Engineer: The target is a DUF6924 domain-containing protein from Aliiroseovarius: MEDTTPFVRTDFSDSSKWKALLEEVSTENEMGFRAFVEPISDSRFDSADPVDVAHEYADAVVVFVVDVHTIQTGEVLCLNGEAPTEQIRAKAKDLWVVENNLSIGNLLFDELVEQVGEDGVLQSLEL

The starting binder is a nanobody: DVQLQESGGGLVQAGGSLRLSCAASGSDFRNMPMGWWRQAPGKEREFVARIMYGVDIALADSVKGRFTISIDSAENTLALQMNRLKPEDTAVYYCFAFSISFYWGQGTQVTVSS

Folding the sequences together gives this model.
Amino acid sequence: MEDTTPFVRTDFSDSSKWKALLEEVSTENEMGFRAFVEPISDSRFDSADPVDVAHEYADAVVVFVVDVHTIQTGEVLCLNGEAPTEQIRAKAKDLWVVENNLSIGNLLFDELVEQVGEDGVLQSLEL
Amino acid sequence: DVQLQESGGGLVQAGGSLRLSCAASGSDFRNMPMGWWRQAPGKEREFVARIMYGVDIALADSVKGRFTISIDSAENTLALQMNRLKPEDTAVYYCFAFSISFYWGQGTQVTVSS
């Protein structure tokens, strides 16, 4: 059973980077894992407050936002669907860690918060 | 914490079959993504197979059609059925499970003689 997580565009300045990020998170990595996302590229969200975006997807466990920071750094904003002011960043290559664990109920969002570095970015897995 | 223990390795002739098992303890692994990697002497680790949600399976191209991955919920074990084995399949096979970090077993040797 596959559920999908909202992957919401709020920066419309670079369609090539948006498409590249979507492809990266949706493509199986060397371990056969990928994020299962629903891409949302609706201009009504242009420059929208990510908390407001998350409120539109209240049934989602987590909401992903691709904002100007994401376009500049590759770090996707991840908002707790139940408490959208609780947020972390994750690199596109690591988004599957966030999506898979939360979607299957393996972890709670607070447990992912414990894994971010001082910069607020989820620490990459060491293989 | 998750503890993983592999078993079922051994020596087999080319064309033969082996079934590897990975016993998991310390958590409800039925929901945890799990799988198998392998490493031949002098080579880098190679992904073999993983299973998610108990049904979402990915296999390396080199083993598709020959290997099957499954979870036995009655025995709380991950299994890898390996058929039509080739000498190239000779390696130490490692079970893994994933959450925040990867958990690895100690490995079980599979040797396929020509």
């Amino acid at each position: 059973m596959e559920d999908t997580t909202p992957f919401v565009r709020t920066d419309f300045s670079d369609s090539s980077k948006w498409k590249a990020l979507l492809e990266e998170v949706s493509t199986e990595n060397e371990m056969g894992f990928r994020a299962f996302v629903e891409p949302i590229s609706d201009s009504r969200f242009d420059s929208a407050d990510p908390v407001d975006v998350a409120h539109e997807y209240a049934d989602a466990v987590v909401v992903f936002v691709v904002d100007v920071h994401t376009i500049q750094t590759g770090e996707v904003l991840c908002l707790n669907g139940e408490a959208p002011t609780e947020q972390i960043r994750a690199k596109a290559k690591d988004l599957w860690v966030v999506e898979n664990n939360l979607s299957i109920g393996n972890l709670l969002f607070d447990e992912l918060v414990e894994q971010v570095g001082e910069d607020g970015v989820l620490q990459s897995l060491e293989l | 914490d998750v503890q993983l223990q592999e078993s079922g390795g051994g020596l087999v002739q080319a064309g033969g079959s082996l079934r590897l098992s990975c016993a998991a303890s310390g958590s409800d692994f039925r929901n945890m993504p799990m799988g198998w990697w392998r490493q031949a002497p002098g080579k880098e680790r190679e992904f073999v197979a993983r299973i998610m949600y108990g049904v979402d399976i990915a296999l390396a191209d080199s083993v598709k059609g020959r290997f099957t991955i499954s979870i036995d919920s009655a025995e709380n074990t991950l299994a890898l059925q390996m058929n039509r084995l080739k000498p190239e399949d000779t390696a130490v096979y490692y079970c893994f499970a994933f959450s925040i970090s990867f958990y690895w077993g100690q490995g079980t040797q599979v040797t396929v003689s020509s």

How does it sit?

Analyst: It has no reliably predicted position on the target. All structures and binding effects here are computed, not measured. Numbering runs sequentially along each chain, and the template is the best design so far.

Engineer: Does S99→N, in the binder's CDR3 loop, weaken or strengthen binding?

Analyst: Neither; predicted binding is steady. The mutant also lacks a dependable pose, and the template keeps serine.

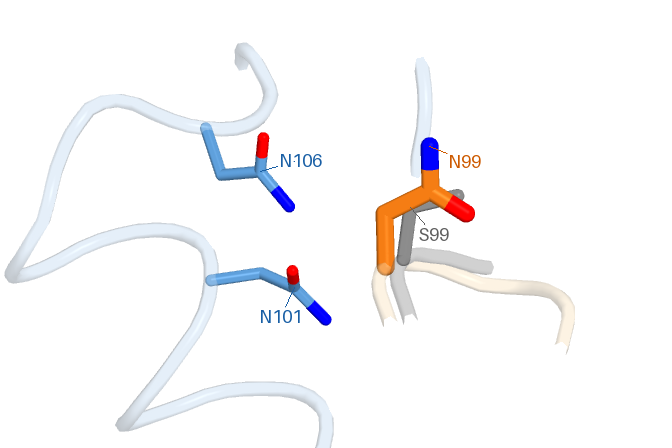
S99→N near target N101 and N106, with the old side chain gray, the new one orange and target residues blue. Here and below, any dashes link polar atoms that lie close in one sampled model; the description keeps to bonds found in a majority of the models.

Engineer: Explain how F98→L, next door, changes binding.

Analyst: It leaves predicted binding as is. Neither version settles into place, so there are no contacts to compare. F98 stays.

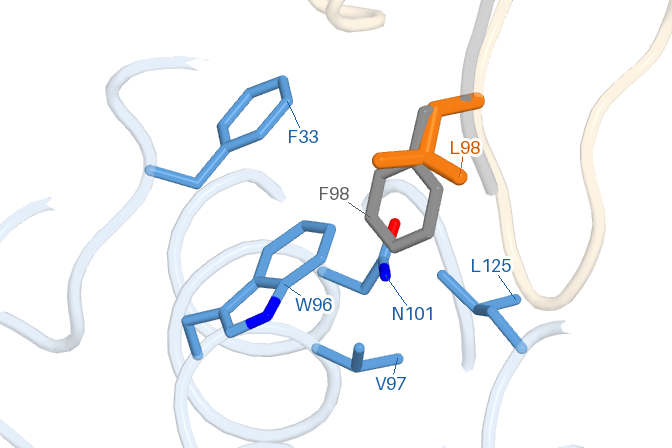
F98→L near target F33, W96 and L125.

Engineer: True or false: F98→I would outperform the template.

Analyst: True, it is predicted to. A pose emerges, with I98 against target F33 and W96. Since leucine makes no difference, shape probably matters: isoleucine branches closer to the backbone and may fit these rings better. This becomes the template.

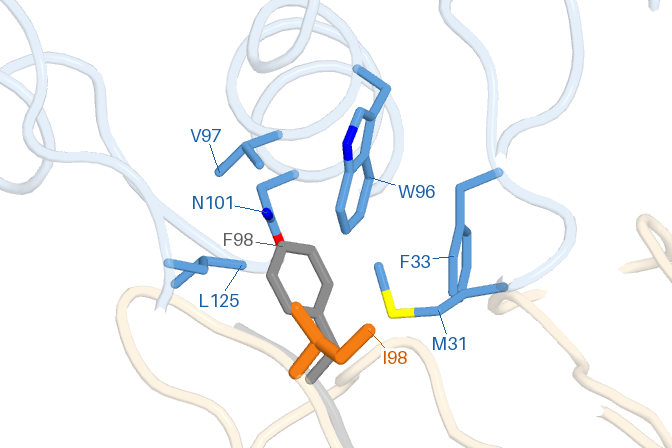
F98→I near target M31, F33, W96 and L125.

Engineer: In CDR1, M32 grazes target N106. Does M32→L weaken or strengthen binding?

Analyst: It weakens predicted binding. The pose becomes uncertain, which that faint contact hardly explains. The template is unchanged.

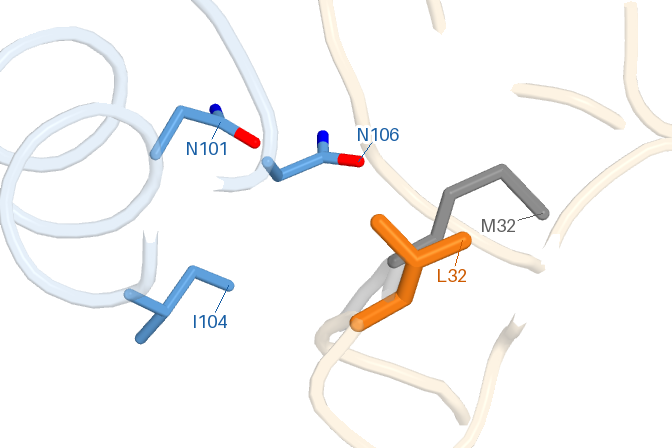
M32→L near target N101, I104 and N106.

Engineer: In CDR3, S101 just reaches target L125. How does S101→L change binding?

Analyst: It erodes modelled binding, and no clear pose remains. Perhaps leucine is too bulky for this spot, so serine stays.

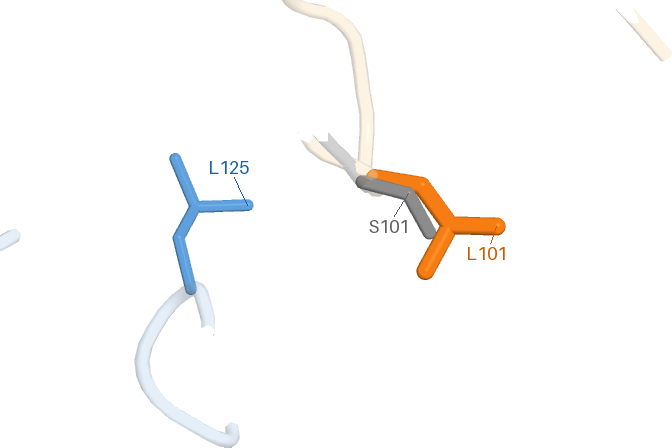
S101→L near target L125.

Engineer: Binder F102 lies against target M31, L125, E126 and L127. True or false: F102→Y would outperform the template.

Analyst: False, it is expected to underperform. Its placement is unreliable, possibly because the added hydroxyl suits these mostly nonpolar neighbours poorly. It is dropped.

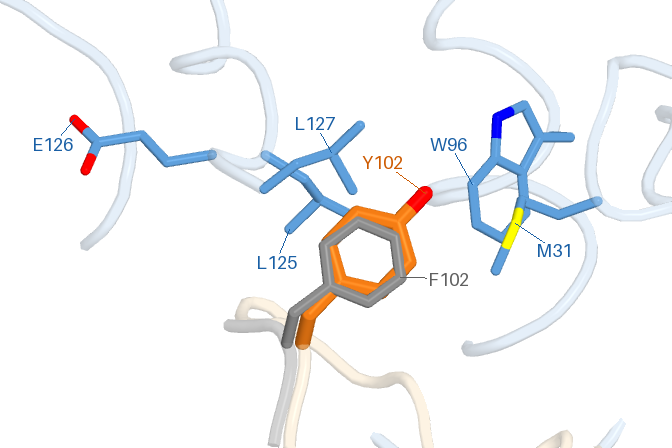
F102→Y near target M31, L125, E126 and L127.

Engineer: At the same site, does F102→I weaken or strengthen binding?

Analyst: It greatly strengthens predicted binding and enters the template. I102 meets target M31, L125 and L127, while binder F96 and W104 gain contact with M31. A smaller, nonaromatic side chain may let them close around that methionine, apparently outweighing the approach of like charges, binder D56 and target E28.

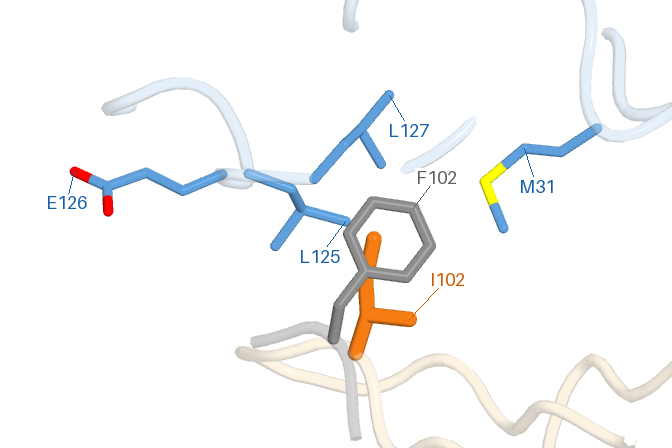
F102→I near target M31, L125, E126 and L127.

Engineer: In CDR2, A58 brushes target E28 and G32. What does A58→Y do to binding?

Analyst: It boosts computed binding and is kept. Y58 rests on target M31 and G32, and its broad ring probably covers this loop better. Other contacts shift too: binder R50 trades a salt bridge with target E28 for a hydrogen bond to M31's backbone, binder F47 moves from target G32 to E30, and binder Y53 takes over from P33 against target I104.

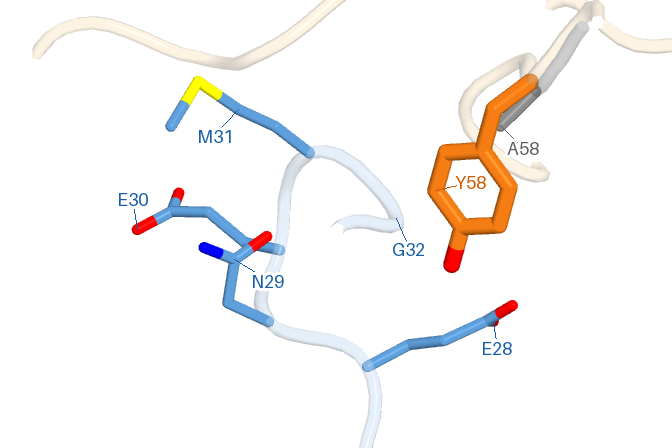
A58→Y near target E28, M31 and G32, with the old binder laid onto the new pose.

Engineer: Binder R30 hydrogen-bonds to target N106's backbone. Binder R50 bonds to the backbone of target M31 and G32 and touches F33. Binder I98 contacts target M31, F33, W96 and L125. True or false: combining R30→S, R50→I and I98→V would outperform the template.

Analyst: False, it is predicted to fall far behind, with no settled pose. Losing the arginines' hydrogen bonds and trimming a hydrophobic contact could each hurt, but their shares cannot be separated. None is kept.

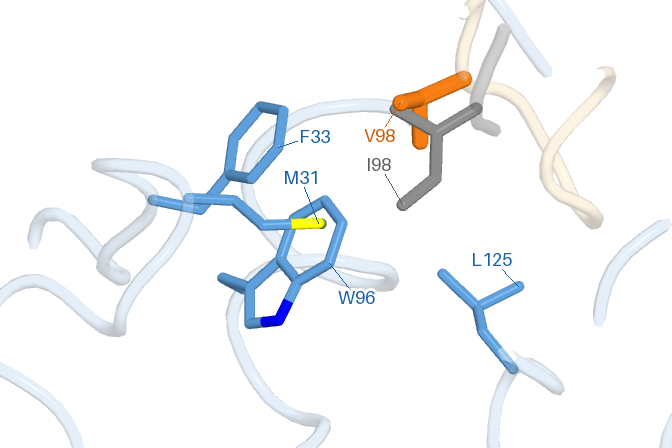
I98→V near target M31, F33, W96 and L125.

Engineer: Binder S99 now skims target V97, N101, N106 and L125. On this template, does S99→N weaken or strengthen binding?

Analyst: Neither, in the prediction. Binder N31 gains a backbone hydrogen bond to target N106, but N99 only brushes target V97, N101 and L125, suggesting that neither side chain contributes much. Serine remains.

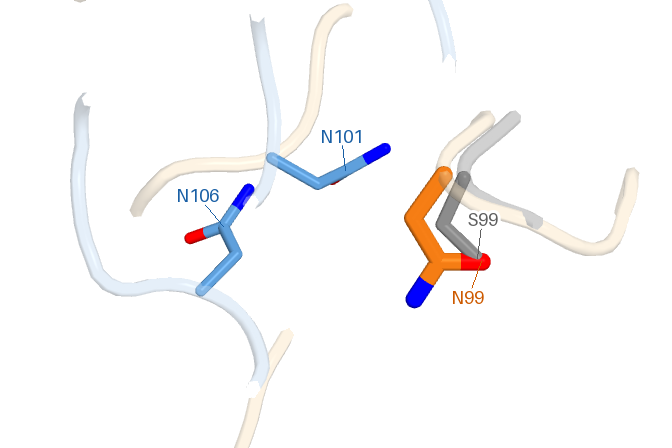
S99→N near target N101 and N106.

Engineer: In CDR2, M52 leans on target F33. Explain how M52→L changes binding.

Analyst: It erodes predicted binding. Leucine still meets F33, and binder I102 gains packing against target L127, but binder F47, I100 and W104 lose theirs against target E30, V97 and L127, respectively. Flexible methionine may seat the whole interface better, and it stays.

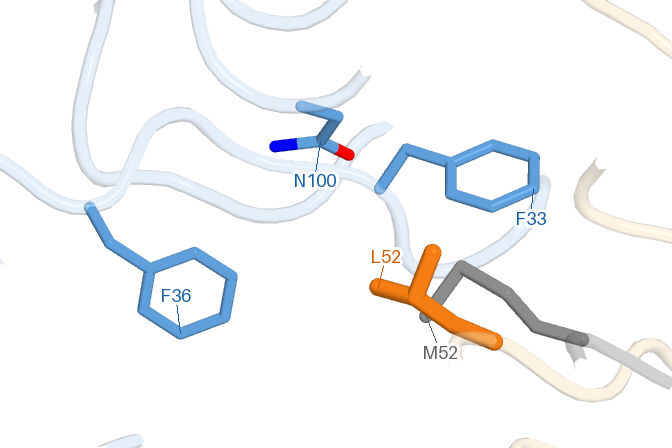
M52→L near target F33, F36 and N100.

Engineer: Binder M32 currently has no consistent contact, while P33 touches target F33 and Y53 touches target I104. True or false: combining M32→L, P33→A and Y53→N would outperform the template.

Analyst: True, as modelled, and all three carry forward. L32 nestles against target W96, N100, N101 and I104, while A33 and N53 retain their predecessors' partners. Binder S99 gains a backbone hydrogen bond to target N101, and I102 gains packing against target L125 and E126. M32→L alone hurts on an earlier template, so its fit probably depends on its surroundings, and no single replacement earns the credit.

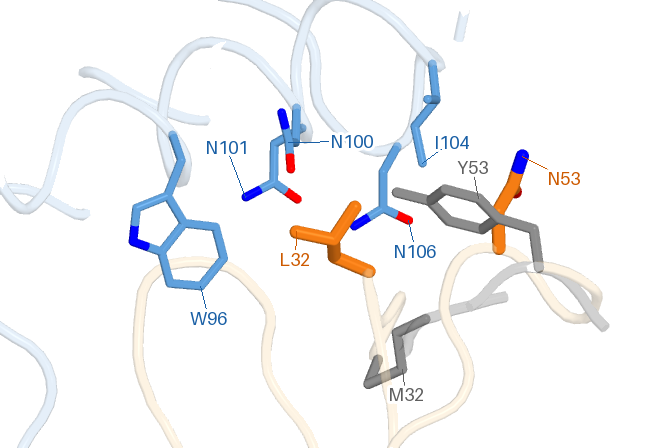
M32→L and Y53→N near target W96, N100, N101 and I104.

Engineer: Binder R50 still bonds to the backbone of target M31 and G32 and touches F33. Does R50→H weaken or strengthen binding?

Analyst: It sharply weakens predicted binding. Histidine keeps the M31 bond and touches G32 and F33, but loses the G32 bond. Binder I98 loses target M31, and I102 loses target L125 and E126, although binder Y58 gains a hydrogen bond to target E28. Arginine's reach and multiple donors probably hold this loop better, so R50 stays.

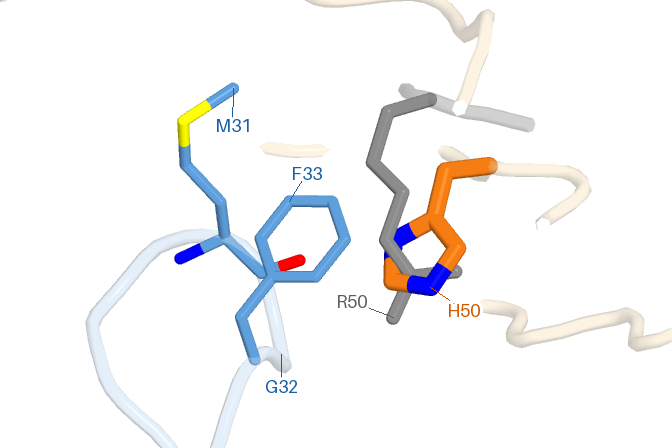
R50→H near target M31, G32 and F33.

Engineer: Binder L32 sits against target W96, N100, N101 and I104. How does L32→Y change binding?

Analyst: Expected binding drops. Tyrosine reaches target F33 and hydrogen-bonds to N100 but gives up N101, and binder N53 loses target I104. The ring may be too large for this helical surface. Leucine stays.

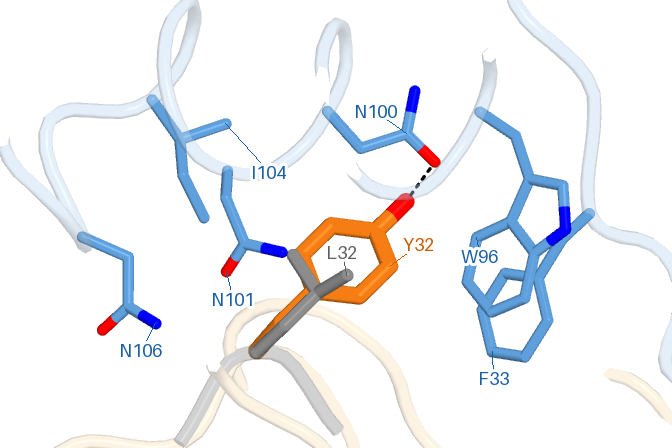
L32→Y near target F33, W96, N100, N101 and I104.

Engineer: Binder I102 contacts target L125 and E126. True or false: I102→M would outperform the template.

Analyst: False, the two are predicted to roughly tie. Methionine lies against target L125 and L127, suggesting that either nonaromatic, hydrophobic side chain serves. The template keeps isoleucine.

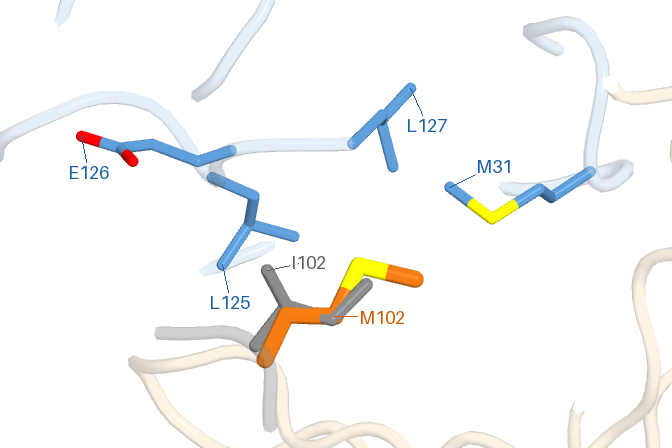
I102→M near target M31, L125, E126 and L127.

Engineer: Which design is best overall?

Analyst: The one carrying M32→L, P33→A, Y53→N, A58→Y, F98→I and F102→I. It has a confidently modelled interface and is predicted to bind far better than the start: DVQLQESGGGLVQAGGSLRLSCAASGSDFRNLAMGWWRQAPGKEREFVARIMNGVDIYLADSVKGRFTISIDSAENTLALQMNRLKPEDTAVYYCFAISISIYWGQGTQVTVSS

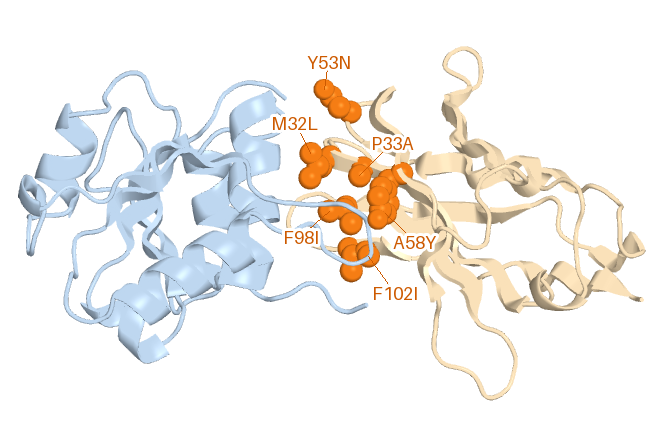
The whole final complex, with the target pale blue, the binder pale orange and side chains that differ from the start as orange spheres.

Engineer: What does this target want from a binder?

Analyst: The predictions favor well-shaped hydrophobic contacts supported by backbone hydrogen bonds. Binder W37, F47, Y58 and F96 surround target M31 with aromatic rings, while arginine at 50 bonds to that loop and methionine at 52 covers target F33.

In CDR3, they favor isoleucine at 98 against target M31, W96 and L125, and isoleucine or methionine at 102 beside L125. Leucine at binder position 32, in the company of A33 and N53, fits the helical surface from target W96 to I104.

Other modelled contacts are never tested alone: binder R30 forms a salt bridge with target E111, I100 meets target V97, L112 and Q115, and framework R45 and W104 bond to the backbone of the target's tail.

The predictions argue against aromatic rings at binder position 102, tyrosine at 32, histidine at 50, and leucine at 52, 98 or 101. They reward fit over bulk or hydrophobicity alone.